# Nanobody mutations against a Streptomyces DUF3558 domain-containing protein

Target, a DUF3558 domain-containing protein from Streptomyces: MPDSATVLNEDQVKSALPDPGAMGGLEAVSAYVNTADGHLDCPSVQECKGKWFGSAKYALSGATHYANFEITTYSSAQDARDGMKREAGSNPALSKPTFGNESRAYTMSGGGLQGEYVTMRVGTVVATTFVEGGASEPMLTQGARMFAERITQIEAGHKATATLPQY

Starting nanobody (both chains numbered sequentially): DVQLQASGGGSVQAGGSLRLSCVASQNNLGLFNAGWYRQVPGSQRERVALIRPVATAVAGSVEGRFTISRDNAKNSIYLQMNNLKPEDSAVYYCRADIDQSYWGQGTQVTVSS

Folding the sequences together gives this model.
Amino acid sequence: MPDSATVLNEDQVKSALPDPGAMGGLEAVSAYVNTADGHLDCPSVQECKGKWFGSAKYALSGATHYANFEITTYSSAQDARDGMKREAGSNPALSKPTFGNESRAYTMSGGGLQGEYVTMRVGTVVATTFVEGGASEPMLTQGARMFAERITQIEAGHKATATLPQY
Amino acid sequence: DVQLQASGGGSVQAGGSLRLSCVASQNNLGLFNAGWYRQVPGSQRERVALIRPVATAVAGSVEGRFTISRDNAKNSIYLQMNNLKPEDSAVYYCRADIDQSYWGQGTQVTVSS
Repeated sequence: MPDSATVLNEDQVKSALPDPGAMGGLEAVSAYVNTADGHLDCPSVQECKGKWFGSAKYALSGATHYANFEITTYSSAQDARDGMKREAGSNPALSKPTFGNESRAYTMSGGGLQGEYVTMRVGTVVATTFVEGGASEPMLTQGARMFAERITQIEAGHKATATLPQY
Repeated sequence: DVQLQASGGGSVQAGGSLRLSCVASQNNLGLFNAGWYRQVPGSQRERVALIRPVATAVAGSVEGRFTISRDNAKNSIYLQMNNLKPEDSAVYYCRADIDQSYWGQGTQVTVSS
């Protein structure tokens, strides 16, 4: 499948992020979009080349842990490939399905917490779905699939309508 | 509305150390991304360090010298700066991304040769 060359603007990033409706009515803790210099793996515009960074966080199991959705936009698919490598790093791998054009699943631990992550490239963007501090599935897989679908819709010039499976 | 208070700046000779502190007025700072940025007059702010609940990162220019940390009980993040160089002189700002980006007022760091 050919990669999308569509570059997302700020409003498209806002639309790609899952909203409460997409999350089955889960309680939103935060959501924002900013310039990409606020992303963990983008210490300067010269090094990372990201344009926009978006984040949304939702409470799970009565706020015992959280589902997270992050997106970084780039000017090209190649810049996004490089960005995905930076985000995934050399963290211990997990066995998960592939999402988007390419993806890596991994774990990280720190601060007395652990988390499971899926970082994927969808055309010119890199998106990470992750859960920290609690059971990651089914949210990690269902969330990553839904996020990939929303981004694909936006890159194709459509509204982002993908949602989590209805329960 | 969240307020961030940065402190700990000062003057030090090259090779010295400083520890910056940033205190938030809101609980649960540990759930969100936070970081330190620095700015010299006439330049844009550059990110020096970022902290997430599980992970940290620092700029390449300060790798091995600067460490970001968090104390959730005190609603605070810290920047430990070791082996300081004159080029580290700047106003340092803390930042937290909650429902929008919040910035501290800045604290001056001056490193003399």

All structures and binding effects described here are predicted by computation, and none is measured experimentally.

## 1. T56->I and A57->L

The CDR2 mutations T56->I and A57->L give a much poorer predicted binder than the starting parent sequence. Binder T56 has no lasting target contact, and A57 only grazes target L40. The candidate cannot be placed reliably, which these sparse contacts do not explain.

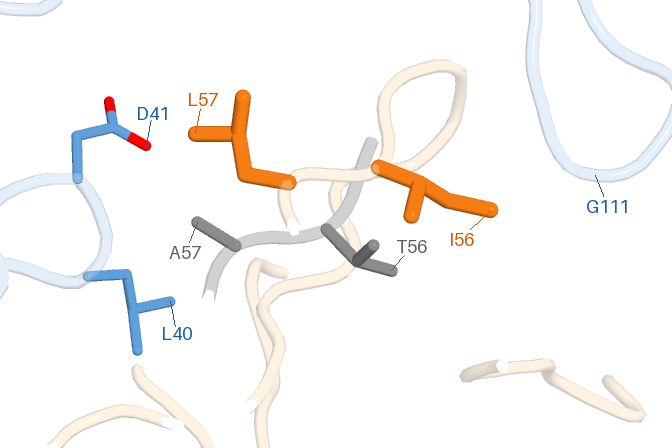
T56->I and A57->L are shown with old side chains in gray, new ones in orange, and target L40, D41 and G111 in blue. In every panel, a dashed line is a polar contact in that particular model; only those that persist from model to model count as bonds in the text.

## 2. L31->Y and R95->Q

The calculation strongly disfavors L31->Y with R95->Q. Binder L31 rests against target Y66 and makes a backbone hydrogen bond to K57, while binder R95 forms a salt bridge with target D37. No dependable complex emerges, possibly because of the added bulk, the lost charge or both.

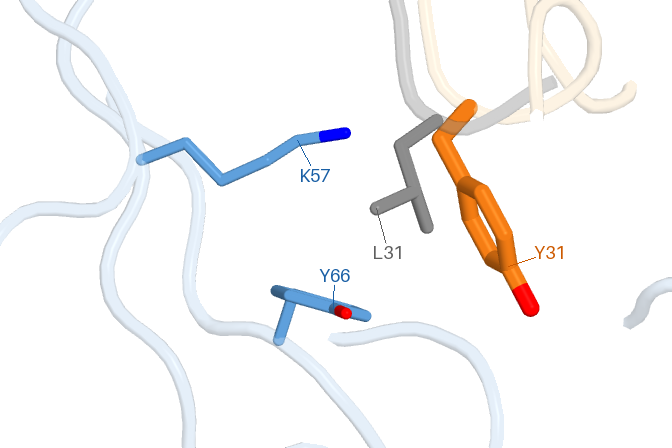
L31->Y is shown with target K57 and Y66.

## 3. A55->R

A55->R in CDR2 yields a poorer predicted binder. Alanine lightly contacts target M108, whereas arginine lies against it and forms a salt bridge with target E87. These gains do not explain the outcome, although confining a long, charged side chain may carry a cost.

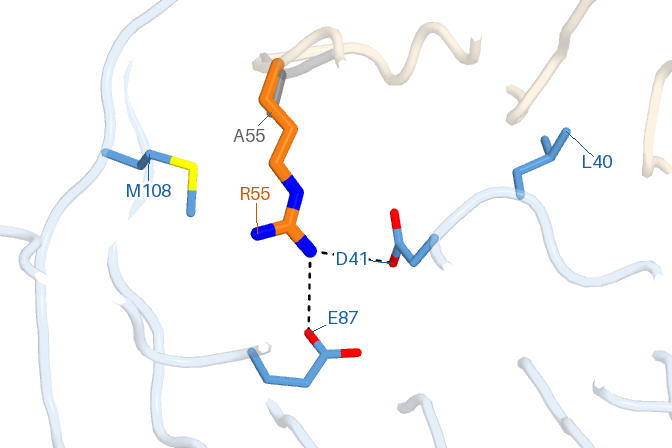
A55->R is shown with target L40, D41, E87 and M108.

## 4. V54->A and A55->R

Together, V54->A and A55->R are disfavored. Valine's close contacts with target M108, G110, L113 and E132 dwindle or vanish with alanine, while binder R55 forms salt bridges with target D41 and E87. The binder shifts, and its framework R47 trades hydrogen bonds to the backbone of target H39 and L40 for one to D37. The new polar contacts apparently fail to offset the losses.

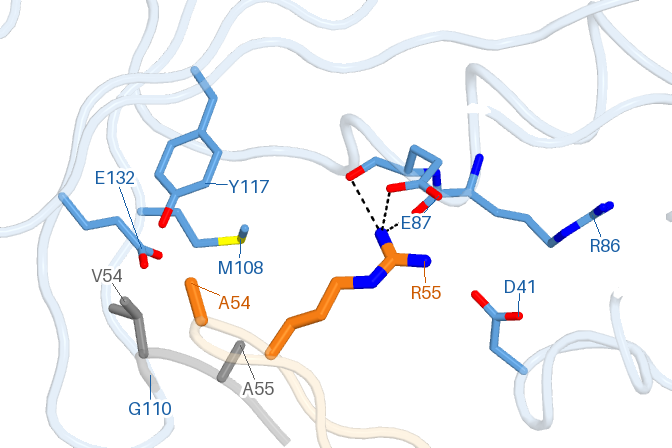
V54->A and A55->R appear with target D41, E87, M108 and E132.

## 5. P53->A and V54->F

The candidate carrying P53->A and V54->F is a poorer predicted binder. Phenylalanine keeps valine's contacts and adds target S109, G115 and Y117. Alanine grazes only target E132, where proline also brushes G110 and L113. The wider contact at position 54 is not enough, and neither mutation can be singled out.

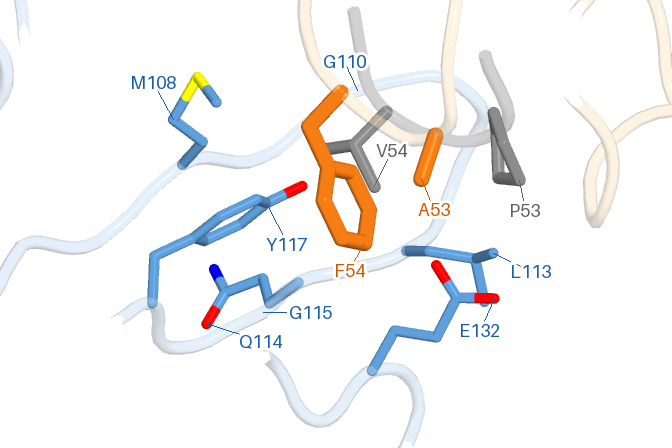
P53->A and V54->F appear with target M108, L113, Y117 and E132.

## 6. R95->H and I98->K

In CDR3, R95->H with I98->K is strongly disfavored. Binder R95 pairs with target D37, and I98 skims target S30, A31 and Y32. The candidate's placement is uncertain. Histidine, shorter and mostly neutral, may fail to replace the salt bridge, though its effect is not isolated.

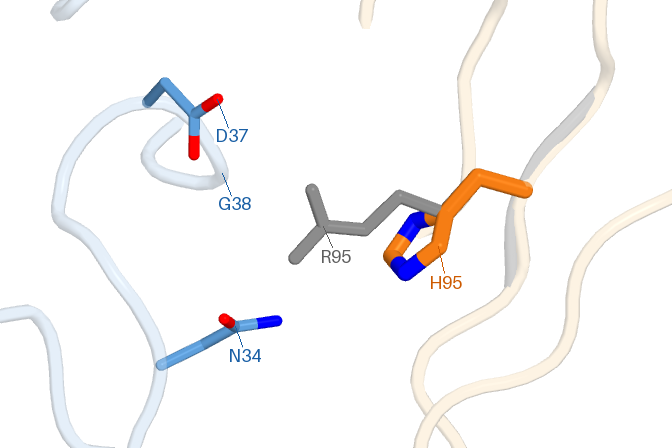
R95->H is overlaid on the parent pose with target N34, D37 and G38.

## 7. A57->L

A57->L alone makes a poorer predicted binder. Leucine loses alanine's faint contact with target L40. Contacts with that target loop also rearrange: binder R52 leaves L40 and pairs with D41, and binder R47 loses its hydrogen bond to H39. The penalty is milder than in candidate 1, suggesting that T56->I adds to the damage there.

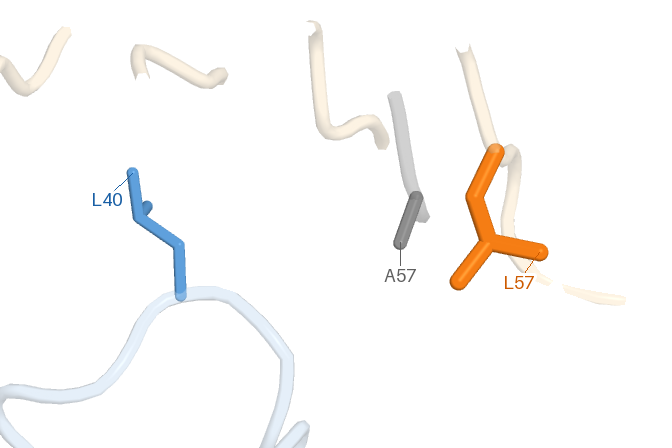
A57->L is shown with target L40.

## 8. N33->F

The CDR1 mutation N33->F is heavily disfavored. Asparagine sits just within reach of target Y32 and E70, and its replacement leaves no credible binding geometry. A large nonpolar ring may fit badly beside the glutamate.

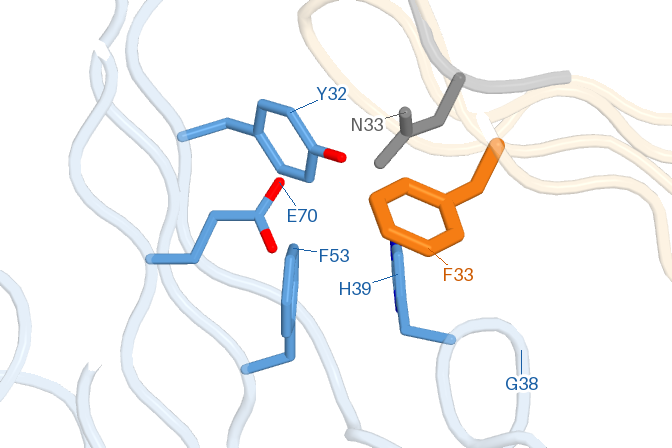
N33->F appears with target Y32, H39, F53 and E70.

## 9. P53->F

P53->F gives a better predicted binder, which becomes the parent sequence. Where this CDR2 proline makes only glancing contacts, phenylalanine settles against target L113, Q114, F130 and E132. The ring plausibly covers nonpolar surface that proline cannot reach. Binder N33 gains a hydrogen bond to target Y32, and binder I98 a backbone hydrogen bond to target S30, although binder R47 loses its bond to target L40.

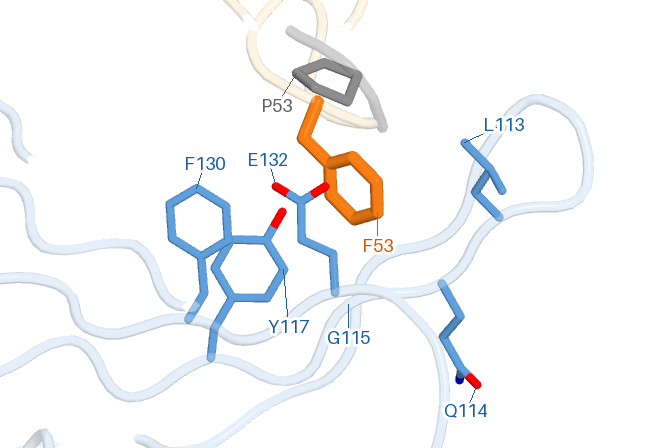
P53->F appears with target L113, Q114, F130 and E132.

## 10. R95->Q

Relative to the new parent sequence, R95->Q is strongly disfavored. Binder R95 now only brushes target N34, and glutamine holds no persistent contact. Binder R47 also loses contact with target D37. These small changes hardly explain the penalty, so arginine may contribute through charge or loop conformation.

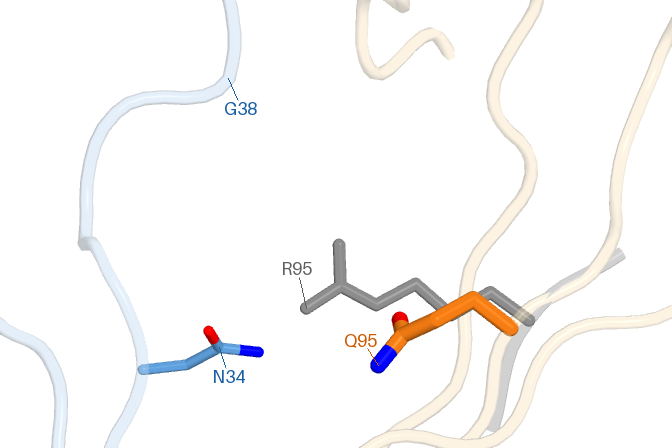
R95->Q is shown with target N34 and G38.

## 11. V54->R and D97->L

A much poorer predicted binder results from V54->R with D97->L. Arginine retains target M108 and hydrogen-bonds to N91, but gives up valine's contacts with S109, G110 and L113. Binder position 97 moves from target Y32 to N34. The nanobody is displaced, and its L31 loses target K57 and Y66. Either mutation could drive this rearrangement.

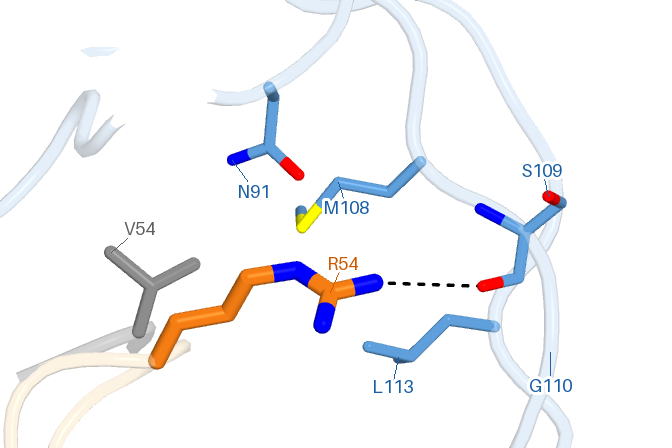
V54->R is shown with target N91, M108 and L113, with the parent binder overlaid on the new pose.

## 12. I98->T and S101->N

The pair I98->T and S101->N is strongly disfavored. Binder I98 makes backbone hydrogen bonds with target S30 and A31, whereas threonine merely skirts Y32 and N34. The hydrogen bond from binder S101 to target N34 also disappears, and the binder shifts. CDR3 appears to lose its alignment with this target strand.

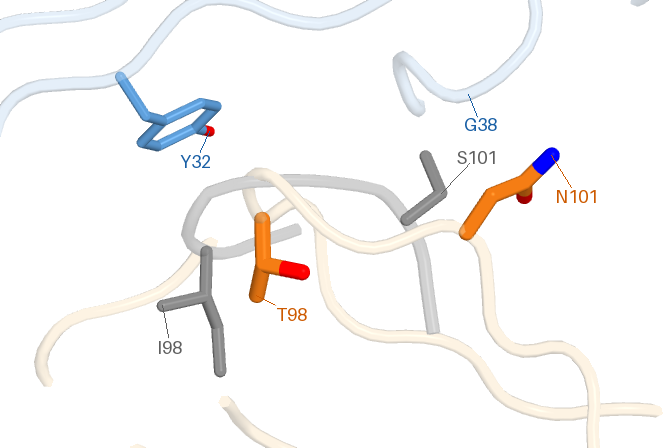
I98->T and S101->N appear with target Y32 and G38, with the parent binder overlaid on the new pose.

## 13. F32->Q

With F32->Q, the candidate is a far poorer predicted binder. The CDR1 phenylalanine lies against target S30, and the glutamine variant has no trustworthy placement. A flexible polar chain probably cannot substitute for the flat ring.

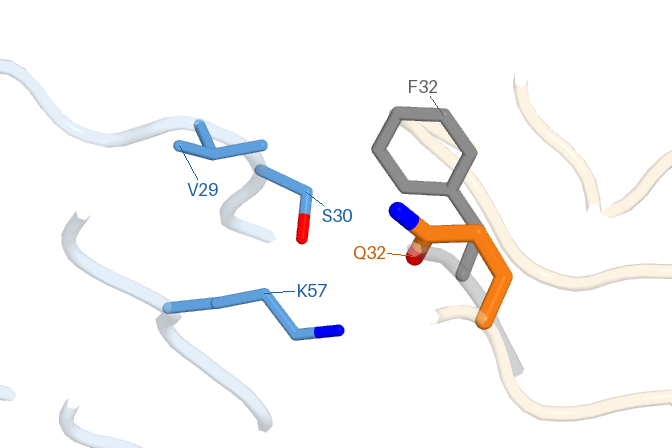
F32->Q is shown with target V29, S30 and K57.

## 14. R95->N and D97->N

The calculation heavily disfavors R95->N with D97->N. In the parent, binder R95 grazes target N34 and binder D97 rests against target Y32. The candidate's interface is unresolved. Removing both charges may unsettle CDR3, but their contributions cannot be separated here.

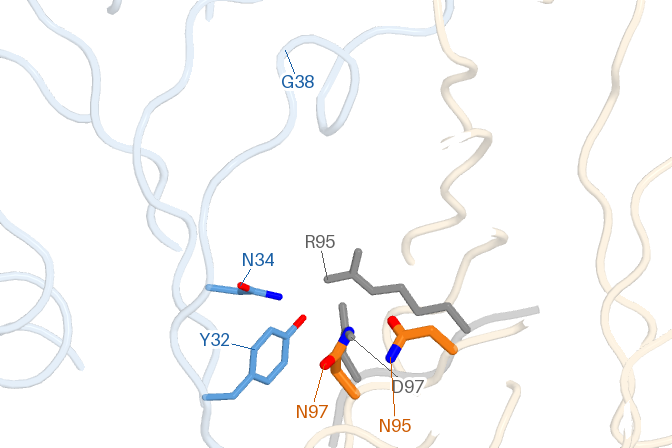
R95->N and D97->N appear with target Y32, N34 and G38.

## 15. F32->Y and I98->K

The calculation favors F32->Y with I98->K, and both enter the parent sequence. Tyrosine preserves the ring contact with target S30, and lysine keeps the backbone hydrogen bonds with target S30 and A31. Elsewhere, binder R52 gains close contact with target E70 and a salt bridge with E87, which may account for the improvement. Neither mutation can be credited alone, but the tolerance of lysine here points toward R95->H as the liability in candidate 6.

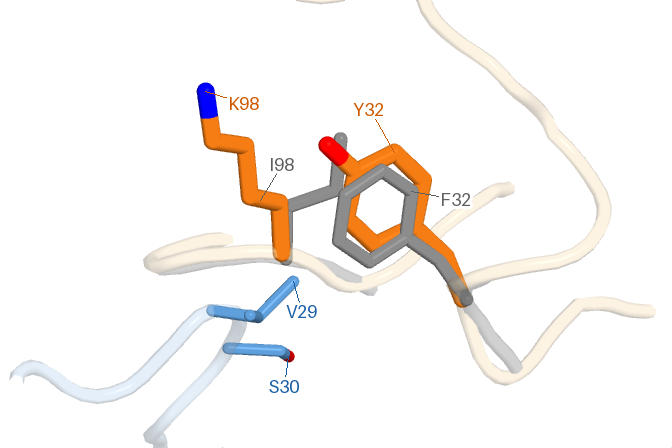
F32->Y and I98->K appear with target V29 and S30.

## 16. F53->I

F53->I produces a much poorer predicted binder. Isoleucine retains target E132 but loses L113, Q114 and F130, and binder R52 loses contact with the target's own F53. Hydrophobicity alone seems insufficient without the reach and flat face of the ring.

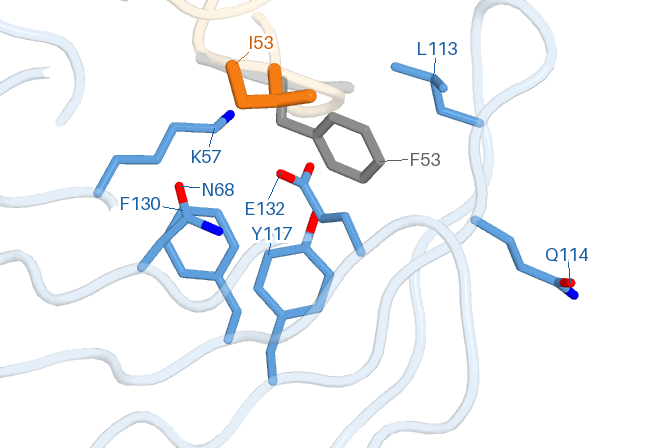
F53->I appears with target L113, Q114, F130 and E132.

## 17. D97->S

D97->S is strongly disfavored. Aspartate lies against target Y32, while the serine candidate cannot be positioned with confidence. Aspartate's size, charge or both may matter, consistent with the outcomes of the double mutants bearing leucine or asparagine here.

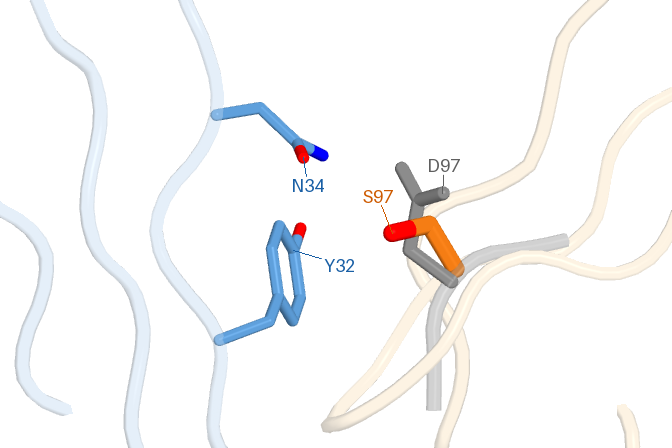
D97->S is overlaid on the parent pose with target Y32 and N34.

## The resulting design and the target's preferences

Candidate 15 is the best overall. It carries F32->Y, P53->F and I98->K, has a confidently modelled interface, and is a far better predicted binder than the starting nanobody.

Final sequence: DVQLQASGGGSVQAGGSLRLSCVASQNNLGLYNAGWYRQVPGSQRERVALIRFVATAVAGSVEGRFTISRDNAKNSIYLQMNNLKPEDSAVYYCRADKDQSYWGQGTQVTVSS

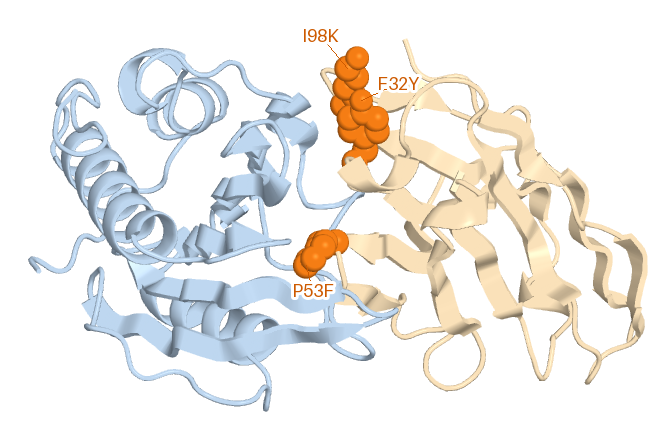
The final complex shows the target in pale blue and the binder in pale orange, with the mutated side chains as orange spheres.

In CDR2, the predictions favor an aromatic ring at position 53 against target L113 and F130, beside a compact hydrophobic V54 and a small A55 at target M108. Binder R52 supplies a positive charge for target E70 and E87, while binder L50 and framework R47 engage the target loop around L40.

Along the target strand spanning S30 to Y32, the predictions favor an aromatic residue at binder position 32, a small polar N33, aspartate at 97 and backbone hydrogen bonding at 98, where lysine is accommodated. Binder L31 adds contacts with target K57 and Y66, and binder R95 is best retained despite little direct contact.

The calculation argues against removing the ring at binder position 32 or 53, neutralizing 95 or 97, and adding bulk at 33, 55 or 57. Every candidate that replaces V54 or displaces the binder is also disfavored, although each carries paired mutations. An extra salt bridge or a broader contact does not by itself ensure a better predicted binder.